The starting design was a 68-residue minibinder against an actinomycete NAD(P)-dependent dehydrogenase of the short-subunit alcohol dehydrogenase family. All structures and effects on binding came from scoring predicted interfaces, not from measurement.

Target: MGDGGRIISISSGVGTRTGFAGMAYYAATKSALEGLSKGAARDLAHRGITVNVIQPGFINTEMNPEDSPYAEMFLATTAIDRFGRPEETAAGVVFLASPEASYVTGAILPIDGGYGA

Starting design: MYKVIAINPKGKVYRAVVPESELLDVDTKIIEEPEKLDLPPDEETLEARRLSEPFKDNLIIYIKPPPQ

Predicted structure:
Amino acid sequence: MGDGGRIISISSGVGTRTGFAGMAYYAATKSALEGLSKGAARDLAHRGITVNVIQPGFINTEMNPEDSPYAEMFLATTAIDRFGRPEETAAGVVFLASPEASYVTGAILPIDGGYGA
Amino acid sequence: MYKVIAINPKGKVYRAVVPESELLDVDTKIIEEPEKLDLPPDEETLEARRLSEPFKDNLIIYIKPPPQ
């Protein structure tokens, strides 16, 4: 026991959903992932395993590029006026995997430019 | 060296042992080499799948730090 493992779940984020339907989906998903993260974290804490979730917002990828004609519509509710970069999501993975994150468990980390705020 | 097990929503498994300096590149490697690294499951891979079942619609990254 106490092997210090890390379970890091990355949700699909908002994908291509926009407007009220996208915001409602994001909020409902966040609530569900909160429950799952907290439950799994308590179940695994005795093994030294932390369990956390990253919930990305709009990320600039080939499937959803920021130069798309739909980008303005996707960013209508995002506080930071741009898409996130894949490396910005990866930075969350690196932190949650690090030895310094050993007291972080059962959490949701939105990396969404304020979209869910 | 860190042992990394990543499982995408379709159940494909990426497995690697990487130094700390390469943890930032893990999601890039999942994209580029998934079939090449999808070896027969070991005990930790089977356990990682079981423990991550509630998150099956997500990309799961399980990381085990090196032994002391």

The binder's third strand formed backbone hydrogen bonds from L59, I61 and I63 to target I10, I8 and R6. In the preceding loop, F55 lay between a target helix and neighbouring strands. The binder's first helix touched target A90 and V94, while E47 in its second formed a salt bridge with target R47. Each mutant was compared with its parent, the best design up to that point.

## Mutant 1: P54→I, I60→K

Binder loop residue P54 rested on target L36, and strand residue I60 on target S9. Changing both ranked worse. No reliable pose emerged, and neither edit could be singled out.

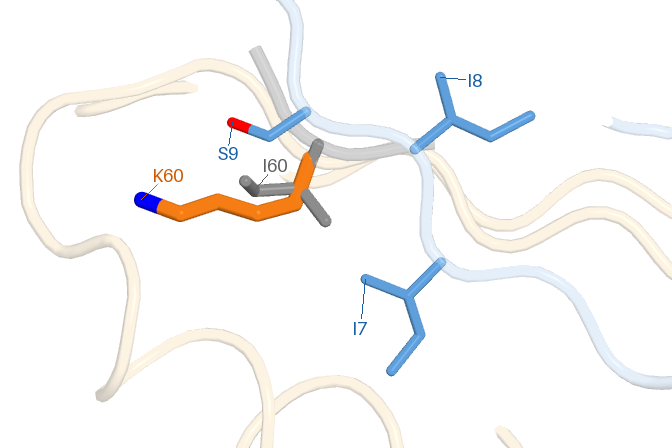
I60→K beside target I7, I8 and S9, with the old side chain gray, the new one orange and target residues blue. The close-ups each come from a single predicted structure, whose polar contacts are dashed; some don't hold up in repeat predictions, and the text doesn't count them.

## Mutant 2: F55→S, N58→S

Binder F55 filled a pocket of target S9, L36, S37, A40, V51 and V53, while binder N58 hydrogen-bonded to target S9. Predicted affinity fell. The pose became uncertain, plausibly because serine left the largely nonpolar pocket empty, though the edits were not separated.

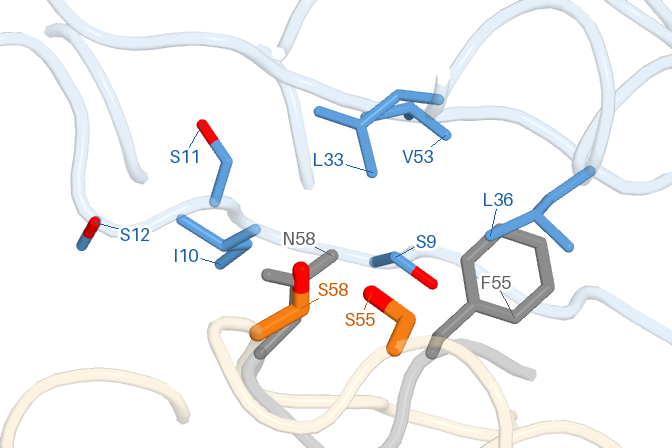
F55→S and N58→S near target S9, I10, L36 and V53.

## Mutant 3: F55→H, I61→V

These edits changed the binder's pocket residue F55 and strand residue I61, which touched target I10 and V93. The mutant underperformed in silico. It could not be placed reliably; a more polar ring, a shorter strand side chain or both may have loosened the packing.

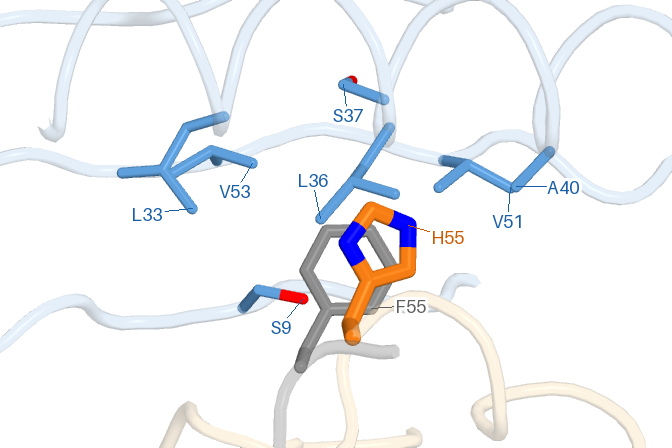
F55→H among target L36, A40, V51 and V53.

## Mutant 4: I63→A

Binder I63 paired with the backbone of target R6 and leaned on target A97. Trimming it left the ranking about the same. Alanine kept the hydrogen bond, and new contacts from binder Y2, E20 and L23 to target A97 or V94 may have offset the lost packing.

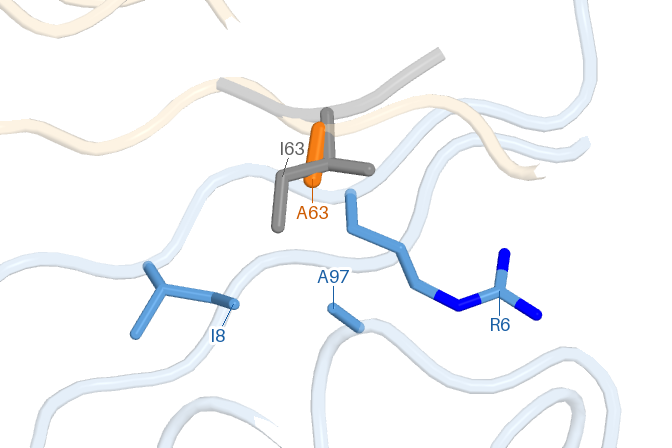
I63→A beside target R6, I8 and A97.

## Mutant 5: A48→I

A48, in the binder's second helix, had no persistent target contact. Isoleucine was predicted to stabilize the complex and was carried forward. It reached target M1, probably adding hydrophobic packing, although binder Y62 lost touch with target I7.

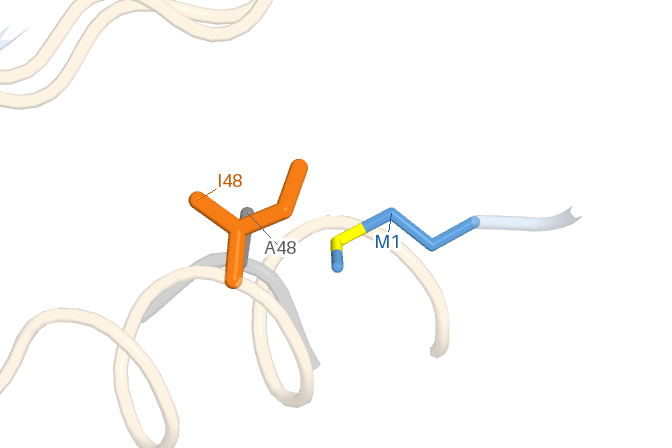
A48→I with target M1.

## Mutant 6: I60→Y

Binder I60 lay against target S9 along the paired strands. With tyrosine there, predicted affinity fell sharply. No dependable pose remained, suggesting too little room for an aromatic ring.

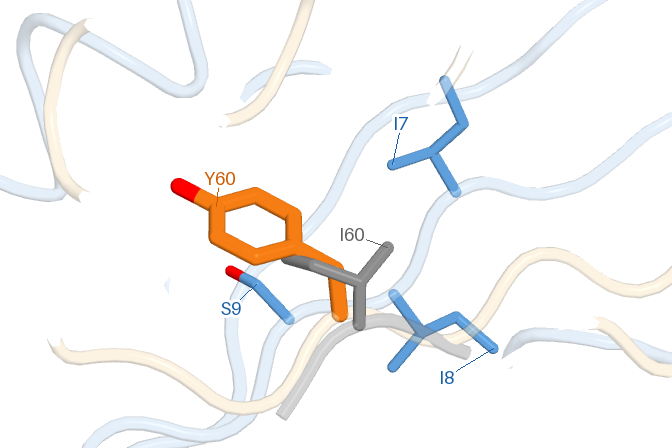
I60→Y next to target I7, I8 and S9.

## Mutant 7: N58→W

Besides its hydrogen bond to target S9, binder N58 touched target I10 and S11. Tryptophan ranked far worse. It made a backbone hydrogen bond with target S12 and touched target R17, but the binder shifted, and its L24 and L51 lost their former packing. The bulky ring probably did not fit the parent's arrangement.

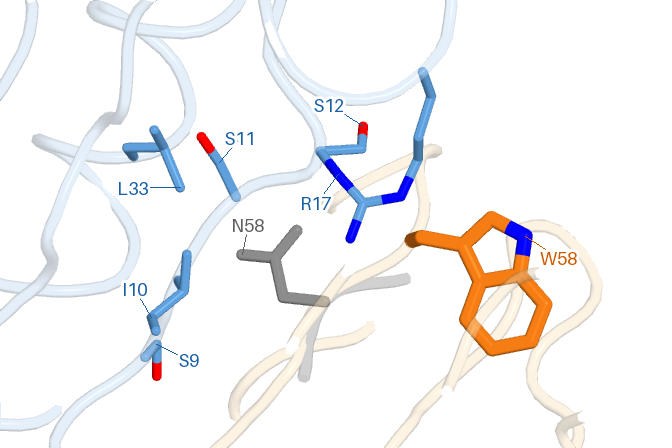
N58→W near target S9, S12 and R17.

## Mutant 8: Y62→L

On the binder's third strand, Y62 covered target M1, G5 and R6. Leucine was far inferior by the score. The pose was unresolved, perhaps because leucine could not span the target's N-terminal stretch as the broad ring had.

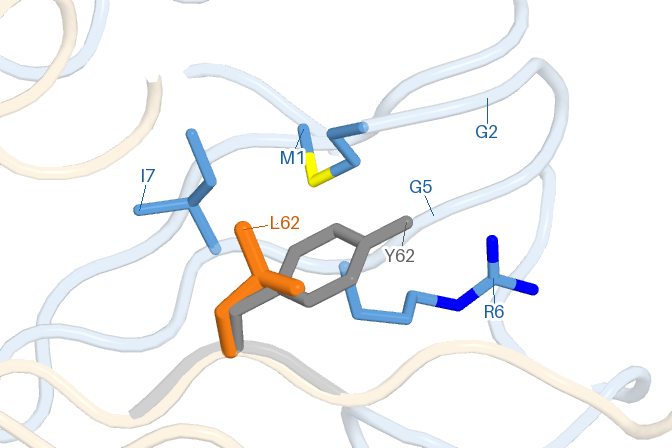
Y62→L with target M1, G5 and R6.

## Mutant 9: L59→K, Y62→H

Binder L59 met target I10 through both packing and backbone pairing, and binder Y62 lay by the target's N-terminus. Together the edits were predicted to destabilize the complex greatly. Placement was unreliable. Losing tyrosine may have sufficed, given mutant 8, but lysine's share was unknown.

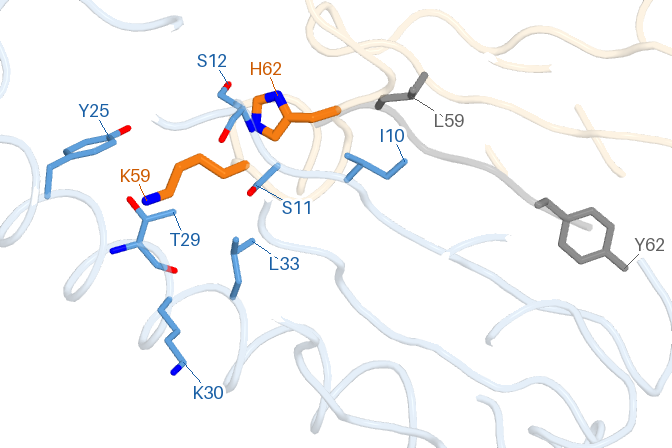
Y62→H and L59→K laid onto the parent's pose, with target I10, Y25, T29 and K30.

## Mutant 10: L24→Y, P65→K

L24, in the binder's first helix, sat on target A90 and V94; binder loop residue P65 only grazed target G4 and A97. Predicted affinity hardly moved, and the parent stayed. Tyrosine retained the V94 contact and lysine found no lasting partner, suggesting some latitude at both sites.

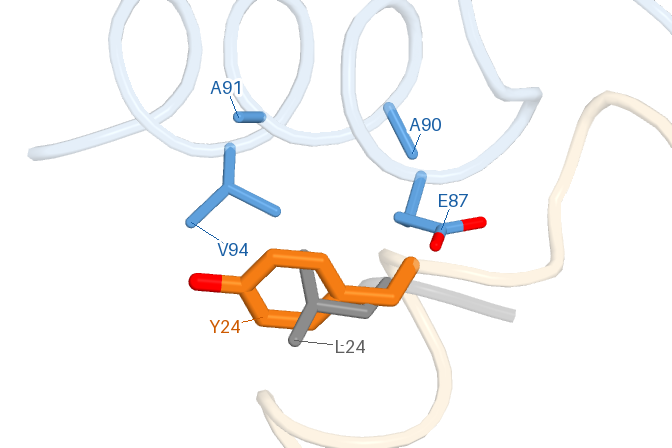
L24→Y beside target E87, A90, A91 and V94.

## Mutant 11: L59→Y

Binder L59, the partner of target I10, was now changed alone. The mutant ranked level with the parent. Tyrosine lost the packing but kept the backbone hydrogen bond, which was probably the more important interaction.

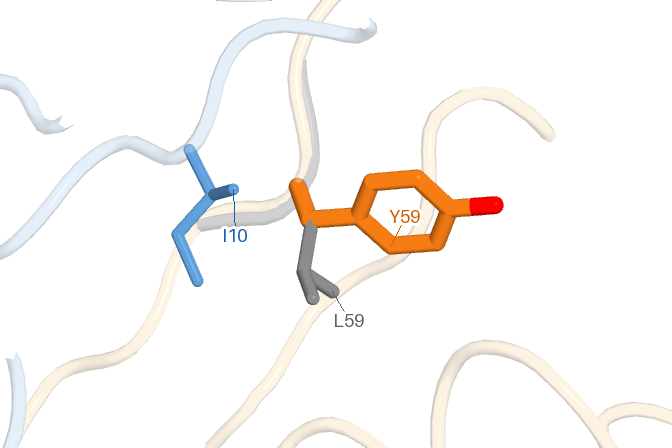
L59→Y with target I10.

## Mutant 12: F55→E

Binder F55 occupied the pocket around target L36, A40 and V53. Glutamate underperformed badly in silico. It yielded no trustworthy pose, consistent with the cost of replacing an aromatic ring with a charge among nonpolar side chains.

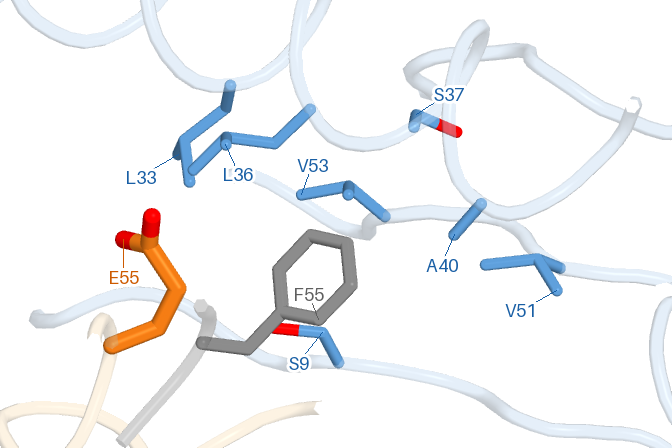
F55→E laid onto the parent's pose, among target L36, A40, V51 and V53.

## Mutant 13: D27→V, D42→N

D27, in the binder's first helix, touched target A90, whereas binder loop residue D42 had no regular partner. Predicted affinity rose sharply, and both edits entered the parent. Valine contacted target A90 and V93, binder T28 gained target P86 and E87, and binder I31 gained target T89. Binder N42 still made no steady contact. Removing a charge from a hydrophobic face likely let the helices pack together, although valine was not tested separately.

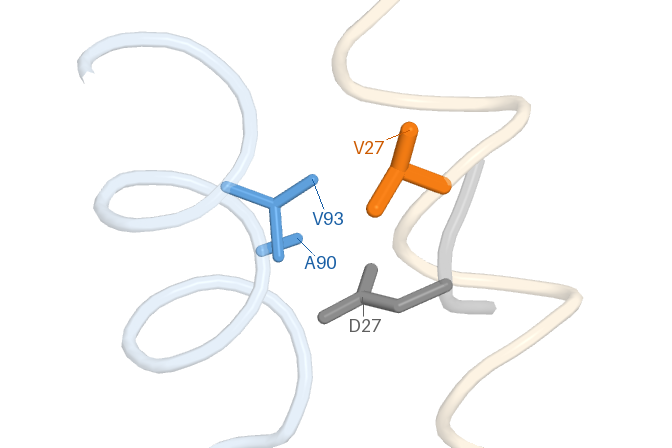
D27→V by target A90 and V93, with the old binder laid onto the new pose.

## Mutant 14: E44→L, I60→F

E44, in the binder's second helix, touched target M1, and binder I60 touched target S9. The pair ranked far worse than the new parent. The binder adopted a different pose, with its L44 backbone bonded to target I10 and its F60 disengaged. As in mutant 6, a ring at position 60 may have disrupted the strand pairing.

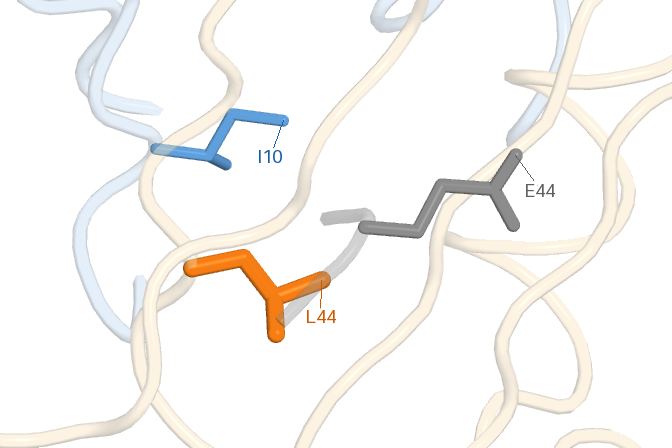
E44→L by target I10, with the old binder laid onto the new pose.

## Mutant 15: N58→L

Binder N58 supplied the loop's hydrogen bond to target S9. Leucine was neither superior nor inferior by the score. It lay against target S9, I10 and S11 without that bond, so a suitable size seemed to matter more than polarity.

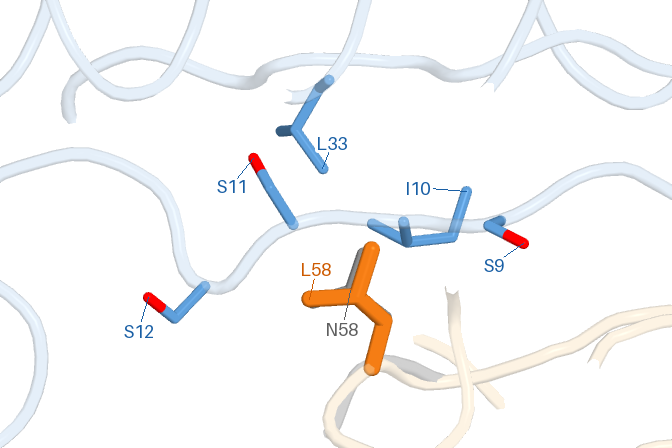
N58→L beside target S9, I10 and S11.

## Mutant 16: I48→V

Binder I48 rested against target M1. Shortening it made little difference in silico, and isoleucine stayed. Valine still reached M1, apparently providing enough nonpolar surface.

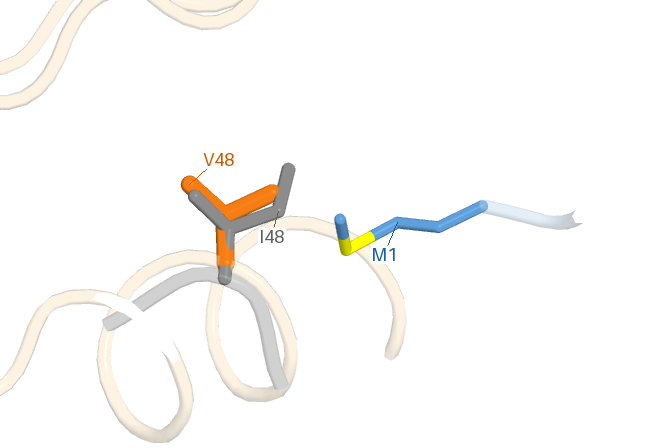
I48→V with target M1.

## Mutant 17: V27→Y

Binder V27 nestled against target A90 and V93. Predicted affinity held steady with tyrosine, so the parent was retained. The ring kept both contacts and added target V94, which binder L23 gave up, perhaps an even trade.

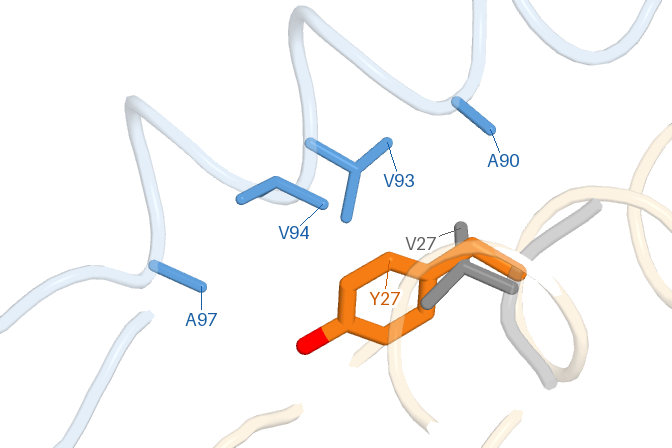
V27→Y among target A90, V93, V94 and A97.

## Mutant 18: V27→N, P65→W

Binder V27 faced target A90 and V93, and in this parent P65 contacted target R6 and P99. The combination was predicted to destabilize the complex severely. Its pose was uncertain. A small polar residue on the hydrophobic face was a plausible cause, but so was tryptophan's bulk.

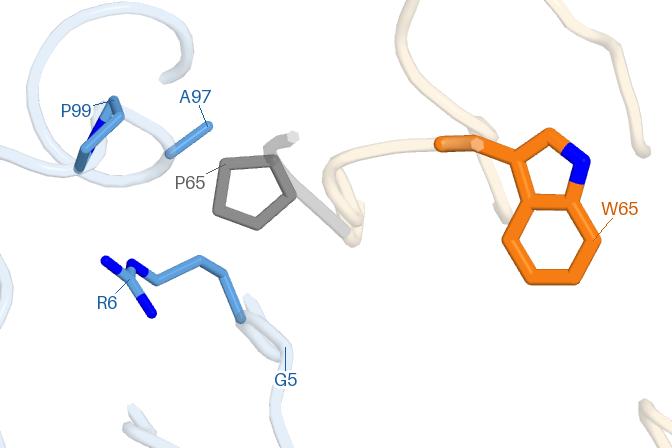
P65→W laid onto the parent's pose, near target G5, R6, A97 and P99.

## The resulting design

The best design was mutant 13, which carried D27→V, D42→N and A48→I. It ranked far better than the start and had a confidently predicted interface.

Final design: MYKVIAINPKGKVYRAVVPESELLDVVTKIIEEPEKLDLPPNEETLEIRRLSEPFKDNLIIYIKPPPQ

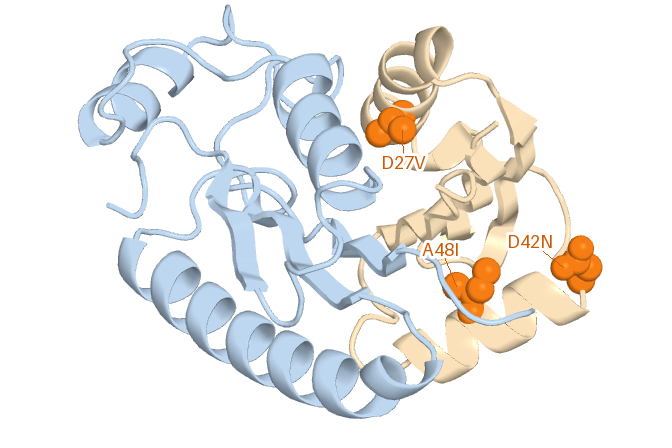
The whole final complex, with the target pale blue, the binder pale orange and side chains differing from the start as orange spheres.

The predictions favored a binder strand paired through positions 59, 61 and 63 with target I10, I8 and R6. Side chains at 59 and 63 tolerated tyrosine and alanine respectively, with the backbone bonds intact. The demanding binder positions were 55, with phenylalanine in the nonpolar pocket; 60, with isoleucine against target S9; and 62, with tyrosine across the target's N-terminal stretch.

Around that core, the predictions favored valine or tyrosine at binder position 27 against target A90 and V93, isoleucine or valine at 48 against target M1, and a medium-sized asparagine or leucine at 58. They disfavored glutamate at 55, aromatic rings at 60, tryptophan at 58 and leucine at 62. Other polar residues at 55, and aspartate or asparagine at 27, also looked worth avoiding, though that evidence came only from paired edits.